Redesigning a minibinder against a Bacteroidota DHFR domain

The target is a DHFR domain-containing protein from Bacteroidota.

Target sequence: METIIYVAVSANGLILLTSEDNYQIPVELLQDCMGLAHQTGNMVIGLNTYRLFSNNANALEAFKGVEIAVLSSSCEEELEGVTVLKNIDAVREFYKAKGYSKIFVAGGAYTYQSFLKEGHADEFYINYLPILTAAGALLVSHIPADKILEIKENKVIAENIVQLHFTTK

Starting minibinder sequence: MDFENMTLEELERLAAGFGMPFRDFARRVLGKPPEDMTEDELRRKLEDFVDALEIFFRAARGSADDDDDAPRR

Predicted complex (target, then binder):
């Protein structure tokens, strides 16, 4: 079971804040993300991400055919269209039992940090957005040890976004 | 994105960029086969879909506050 971190950060490496309206994601990045989500067949998000996302009925339809899990230790409700799982081990067991080989982690910041903190991140797609900001969240807050990554591929999305694809192997 | 001025071919190309053939995207994601939609309906549905993804990407960012999923300890 391998875990993919798919993230967009500022040019200085910060995840943009939901409270800021300082950058509009181009459709090409949306397309890239959705393509990989459909390729893996699944997606892991945090509870705040789900609640903001699910407030729009069309938003849930956008991920039809992608098996979504919500990582939340505090949520006791059943959530429509998704499976709530209390910790990363539960997420990994859930997708392993369904025959998935890879888990697609799509955010937000706490969810990325949780996978990294427990050492469960094997591939990274890091999209560098053409914006500098001091108002952002860390991708990595804690990790067990520094990791040396291997670059598998780089590409430009929408002429001004650099995507780096790293592996830990 | 200016959906109002996109041709049908441009709309179909945009939709196909989401990782599946346009016919499959229309049926599975937009909820109707292409033959059951007018060009205006396709334009509207695709705009709504892109708007929904933009909401998702904004929602999948970070919070200035602690994540409400983290225990307060």
């Amino acid at each position: 079971m391998e875990t993919i971190i798919y993230v967009a950060v500022s040019a200085n490496g910060l995840i943009l804040l939901t409270s800021e309206d300082n950058y509009q994601i181009p459709v090409e990045l949306l397309q890239d993300c959705m393509g990989l989500a459909h390729q893996t067949g699944n997606m892991v998000i945090g509870l705040n991400t789900y609640r903001l996302f699910s407030n729009n009925a069309n938003a849930l339809e956008a991920f039809k055919g992608v098996e979504i899990a919500v990582l939340s230790s505090s949520c006791e409700e059943e959530l429509e269209g998704v499976t709530v799982l209390k910790n990363i081990d539960a997420v990994r067991e859930f997708y392993k039992a369904k025959g998935y080989s890879k888990i697609f982690v799509a955010g937000g910041a706490y969810t990325y940090q949780s996978f990294l903190k427990e050492g469960h991140a094997d591939e990274f797609y890091i999209n560098y957005l053409p914006i500098l900001t001091a108002a952002g969240a860390l991708l990595v807050s804690h990790i067990p040890a520094d990791k040396i990554l291997e670059i598998k591929e780089n590409k430009v999305i929408a002429e001004n976004i650099v995507q780096l694809h790293f592996t830990t192997k | 994105m200016d959906f109002e001025n996109m041709t049908l071919e441009e709309l179909e190309r945009l939709a196909a960029g989401f990782g599946m053939p346009f016919r499959d995207f229309a049926r599975r994601v937009l909820g109707k086969p292409p033959e059951d939609m007018t060009e205006d309906e396709l334009r509207r549905k695709l705009e709504d879909f892109v708007d929904a993804l933009e909401i998702f990407f904004r929602a999948a960012r970070g919070s200035a506050d602690d994540d409400d999923d983290a225990p307060r300890r």

All structures and binding outcomes here are computational predictions, and none comes from an experiment.

What happens when the binder's arginine 61 is changed to tyrosine?

Prediction: The design ranks about level with the starting baseline, which stays. Arg61, on the binder's third helix, lies against the target's Leu16, Leu17 and Thr18 and hydrogen bonds to the backbones of Tyr23 and Ala109. Tyrosine instead reaches the target's Tyr6, Val7, Cys33, Ala106 and Tyr112. Its largely nonpolar contacts may roughly offset those it gives up.

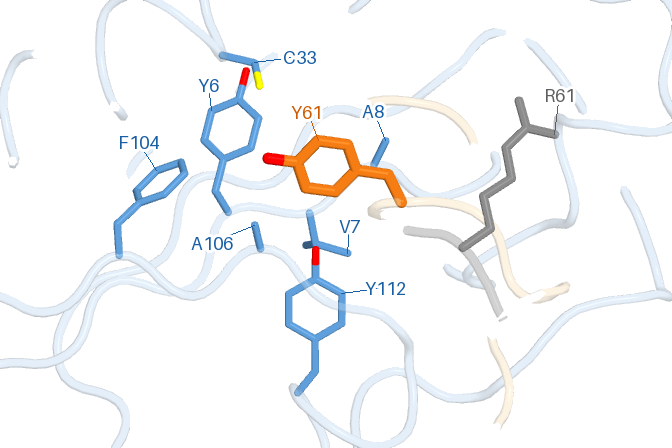
Arginine 61 to tyrosine near the target's Tyr6, Val7 and Tyr112, with the old side chain gray, the new one orange and target residues blue. Only one of the repeated predictions is pictured each time, with dashes for its possible hydrogen bonds; the text counts only contacts that most of the models share.

What about arginine 58 to isoleucine with alanine 60 to glutamine, both in the binder's third helix?

Prediction: The pair is predicted to impair binding and is dropped. Arg58 forms a salt bridge with the target's Asp21 and a hydrogen bond to the Glu20 backbone. Isoleucine can do neither and rests against the target's Thr18. Gln60 gains a hydrogen bond to the target's Ala106 backbone, which alanine only grazed. Losing the charge pair may hurt, but so may fitting a larger polar group at position 60.

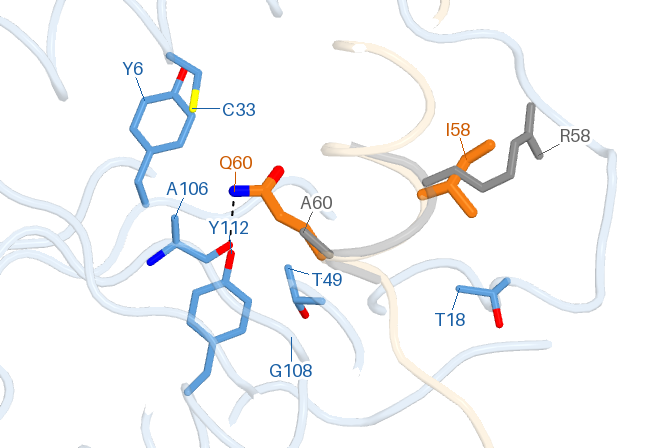
Arginine 58 to isoleucine and alanine 60 to glutamine, with target residues including Thr18 and Ala106.

How does phenylalanine 18 to serine fare in the binder's first helix?

Prediction: This design is less likely to bind, by the model, and the baseline stands. Phe18 covers Leu30, Gln31 and Met34 on a target helix. With serine, the model cannot place the binder reliably, so the new contacts are unknown. A small polar side chain probably leaves that greasy patch uncovered.

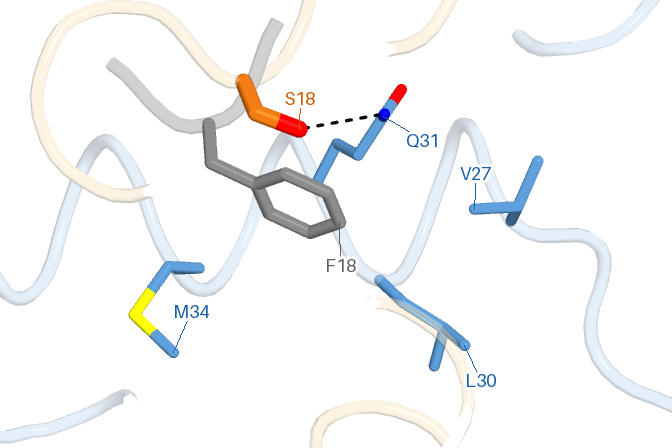
Phenylalanine 18 to serine beside the target's Val27, Leu30, Gln31 and Met34.

What follows from lysine 45 to alanine with phenylalanine 57 to methionine in the binder's third helix?

Prediction: Predicted affinity is much higher, and this design becomes the baseline. Position 45 makes no lasting target contact in either form. Met57 keeps phenylalanine's contacts with the target's Ile25, Leu30 and Cys33 and adds Leu29. Nearby, the binder's Pro21 now meets the target's Met34 and His38. Flexible methionine may fit its hydrophobic surroundings better than a rigid ring, while alanine may steady the helix. Neither substitution is tested alone, so the credit cannot be divided.

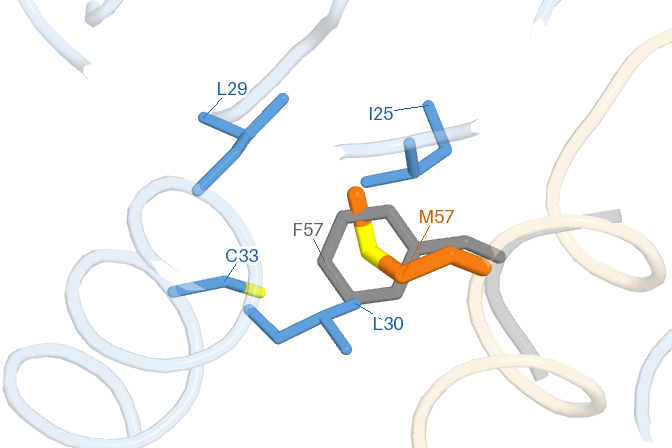
Phenylalanine 57 to methionine among the target's Ile25, Leu29, Leu30 and Cys33.

How does the same binder helix respond to leucine 53 to isoleucine with arginine 61 to lysine?

Prediction: The design ranks lower and is set aside. Ile53 touches the same target residues as leucine: Leu30, Met34 and Phe63. Lys61 stays beside the target's Leu16 and Leu17 but loses the hydrogen bonds to the Glu20, Tyr23 and Ala109 backbones. Lysine keeps the charge without arginine's broad hydrogen-bonding group, which could matter, as could isoleucine's poorer fit to a helix.

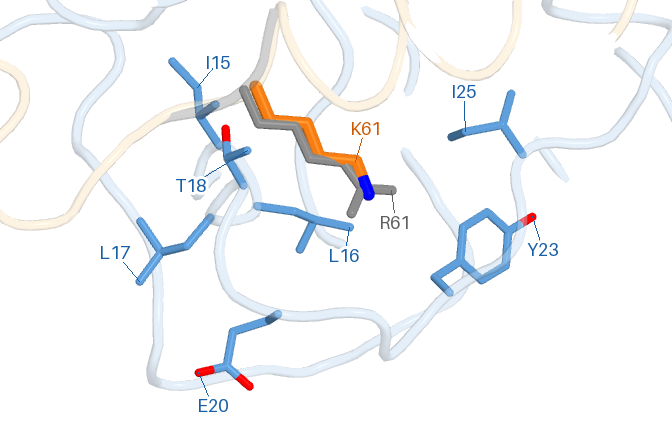
Arginine 61 to lysine near the target's Leu16, Leu17, Glu20 and Tyr23.

What if the binder takes phenylalanine 18 to tyrosine and glycine 62 to alanine?

Prediction: Together they are predicted to diminish binding, so neither is kept. Tyr18 retains contact with the target's Gln31 but loses Val27 and Leu30. Ala62, in the loop after the third helix, preserves the backbone pairing with the target's Leu16 and Thr18, loses another bond to Thr18 and touches Leu17. The tyrosine hydroxyl may sit poorly on a nonpolar patch, though the alanine could contribute.

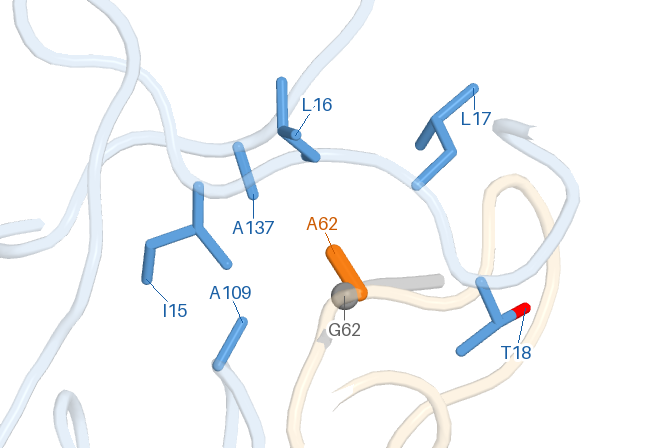
Glycine 62 to alanine beside the target's Leu16, Leu17 and Thr18.

What comes of changing the binder's alanine 59 to leucine and aspartate 66 to leucine?

Prediction: The design ranks far lower, leaving the baseline in place. Ala59, in the third helix, nestles against the target's Thr49, Leu52 and Phe53. Leucine keeps the first two, along with a backbone hydrogen bond to Thr49, but loses Phe53. In the binder's tail, Asp66 only brushes the target's Tyr110, and Leu66 finds no consistent partner. Crowding at 59 or an exposed leucine at 66 might be responsible, but the small contact changes hardly explain so large a drop.

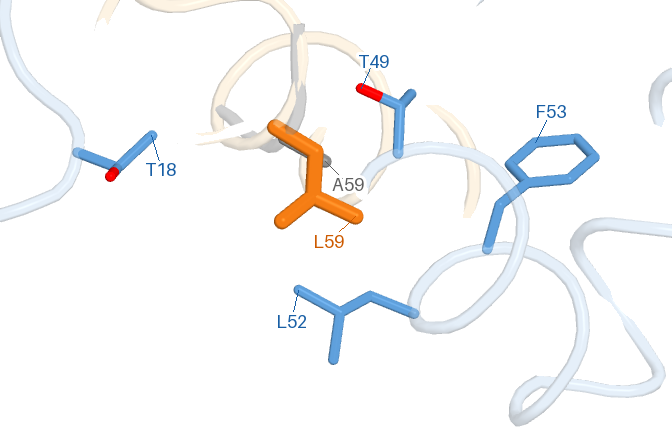
Alanine 59 to leucine near the target's Thr49, Leu52 and Phe53.

And proline 21 to serine in the binder's second helix, with phenylalanine 56 to leucine in its third?

Prediction: Predicted affinity is lower, and both are discarded. Ser21 keeps proline's contacts with the target's Met34 and His38. Phe56 fills a hydrophobic pocket formed by the target's Met43, Ile45, Phe53, Phe63 and Ala106, and leucine no longer reaches Ile45 or Ala106. The smaller side chain may underfill the pocket, although losing proline's rigidity could also count.

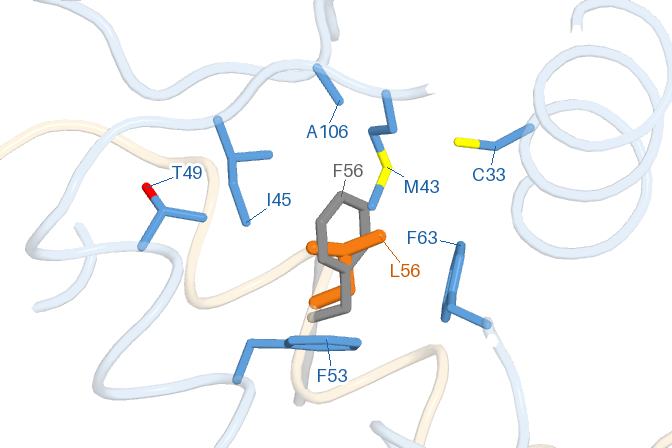
Phenylalanine 56 to leucine among target residues including Met43, Ile45, Phe53 and Phe63.

What does the binder's arginine 61 to asparagine do?

Prediction: This substitution is predicted to improve binding and joins the baseline. Asn61 gives up arginine's hydrogen bonds to the target's Glu20, Tyr23 and Ala109. It bonds instead to the Ala8 backbone, while its own backbone pairs with Leu16 and Leu17, and Gly62 loses its previous backbone pairing. The binder's Arg58 picks up hydrogen bonds to the target's Thr18 and Tyr23 backbones. A short amide seems well matched to the backbone groups here, an advantage that neither tyrosine nor the lysine design showed.

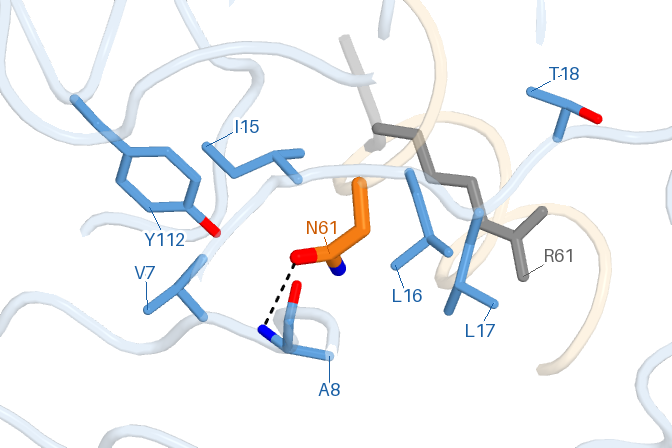
Arginine 61 to asparagine near the target's Ala8, Leu16 and Leu17.

Does proline 33 to alanine, in a binder loop, make a difference?

Prediction: The ranking is essentially unchanged, and proline stays. Neither residue has a persistent contact with the target, and the loop appears to tolerate the extra flexibility.

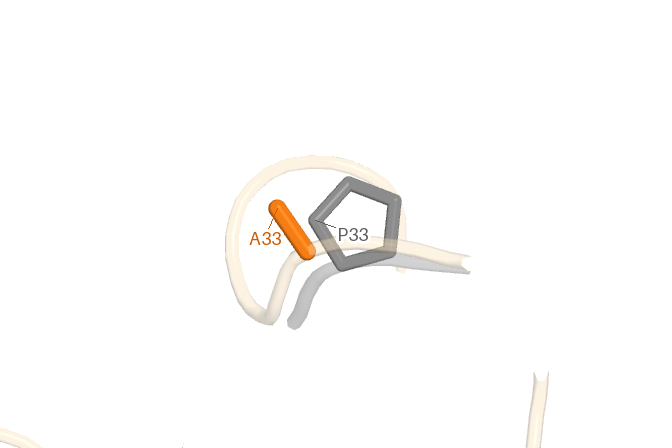
Proline 33 to alanine, with no target residue close enough to be drawn.

What is the effect of leucine 14 to isoleucine in the binder's first helix and phenylalanine 49 to leucine in its third?

Prediction: The model finds this design more likely to bind, making it the new baseline. Position 14 trades contact with the target's Val27 for a hydrogen bond from its backbone to Gln31. Leu49 keeps phenylalanine's contact with the target's Ala62 and adds Met34, which the binder's Phe18 also regains. Closer packing around Met34 may explain the gain, though the two substitutions are not separated. Phe56 loses the target's Ile45 and Ala106 here too, so those contacts appear dispensable.

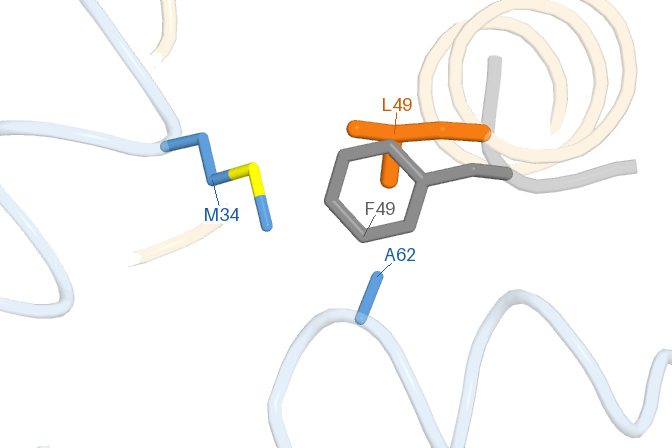
Phenylalanine 49 to leucine beside the target's Met34 and Ala62.

How do glycine 62 to isoleucine and proline 71 to leucine play out in the binder's tail?

Prediction: Predicted affinity is about the same, and the baseline is retained. Position 62 exchanges its backbone bond with the target's Leu17 for one with Ala109 and gains contact with Leu52. Position 71 leaves the target's Tyr110 and only skims Ser74. The binder's Arg58 also loses its salt bridge, and Asn61 loses some contacts. Gains and losses may cancel.

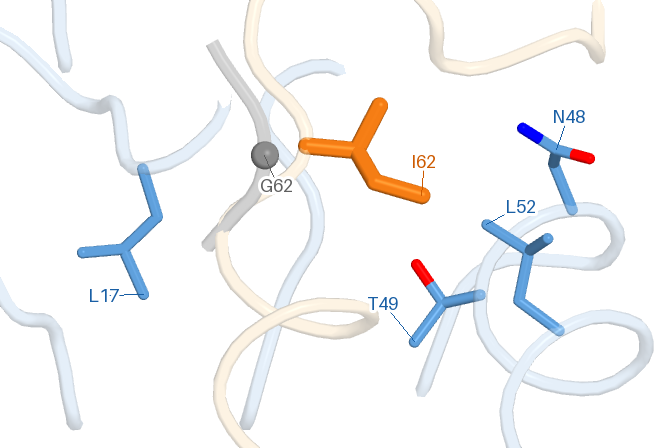
Glycine 62 to isoleucine near the target's Leu17, Asn48, Thr49 and Leu52.

What about the binder's aspartate 67 to glutamine?

Prediction: The design ranks alongside the baseline and is not adopted. Asp67 lies against the target's Tyr110 and hydrogen bonds to both the side chain and backbone of Thr111. Glutamine loses all this and just brushes Asn48, suggesting that these tail contacts contribute little.

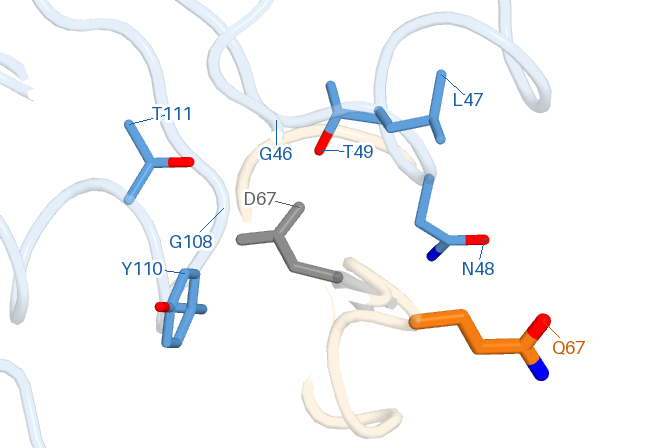
Aspartate 67 to glutamine near the target's Asn48, Tyr110 and Thr111.

How does the binder do with phenylalanine 18 to histidine and aspartate 67 to phenylalanine?

Prediction: The pair is predicted to diminish binding sharply and is not kept. His18 still meets the target's Gln31 and Met34 but loses Val27. Phe67 gives up the target's Tyr110 and Thr111 and grazes Asn48. Since glutamine shed the same contacts without penalty, the more polar ring at 18 is the likelier cause, though an exposed phenylalanine at 67 may add to it.

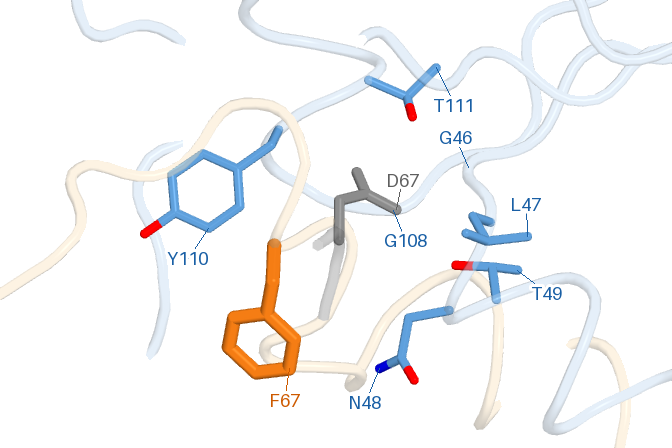
Aspartate 67 to phenylalanine near the target's Asn48, Tyr110 and Thr111.

What happens with aspartate 67 to glutamate and aspartate 69 to asparagine in the binder's tail?

Prediction: The ranking hardly moves, so the baseline holds. Glu67 loses the hydrogen bonds to the target's Thr111 and has only a glancing contact with Tyr110. Asn69 still touches the target's Tyr110 but lets go of Ser72 and of aspartate's hydrogen bonds to Ser73 and Ser74. Such bonds from a presumably mobile tail may be worth little in competition with water.

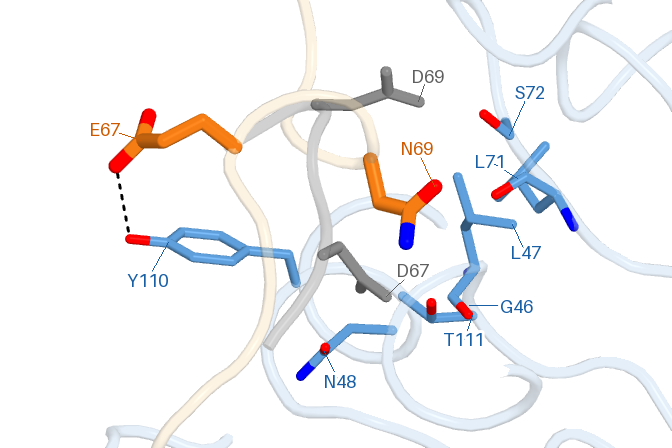
Aspartate 67 to glutamate and aspartate 69 to asparagine near the target's Ser72, Tyr110 and Thr111.

The best design overall carries leucine 14 to isoleucine, lysine 45 to alanine, phenylalanine 49 to leucine, phenylalanine 57 to methionine and arginine 61 to asparagine. It ranks far higher than the start, with a confidently predicted interface.

Final sequence: MDFENMTLEELERIAAGFGMPFRDFARRVLGKPPEDMTEDELRRALEDLVDALEIFMRAANGSADDDDDAPRR

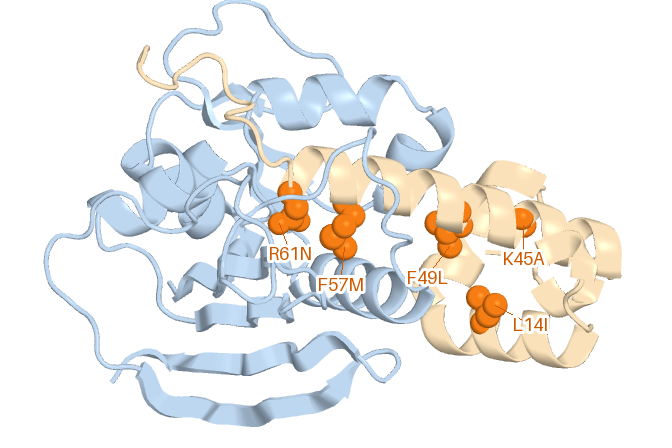
The whole final complex, with the target pale blue, the binder pale orange and side chains that differ from the start as orange spheres.

For this target, the predictions favor a hydrophobic binder face covering Leu30, Met34, Phe53 and Phe63. On the binder, that means phenylalanine at 18 and 56, leucine at 49 and 53, methionine at 57 and a small alanine at 59, with Ile14 alongside. Apart from Phe18, the evidence for these comes from paired substitutions. Beside that face, the predictions favor Asn61 bonding to the target's backbone at Ala8, and Arg58 reaching toward the target's Thr18, Asp21 and Tyr23.

The clearest thing to avoid is a more polar residue at binder position 18, since every such design ranks lower. Designs that enlarge 59 or 60, or shrink 56, also rank lower, though each carries a second substitution. Binder position 33 tolerates alanine, and the tail's aspartates at 67 and 69 accept similar polar residues with little predicted effect on binding.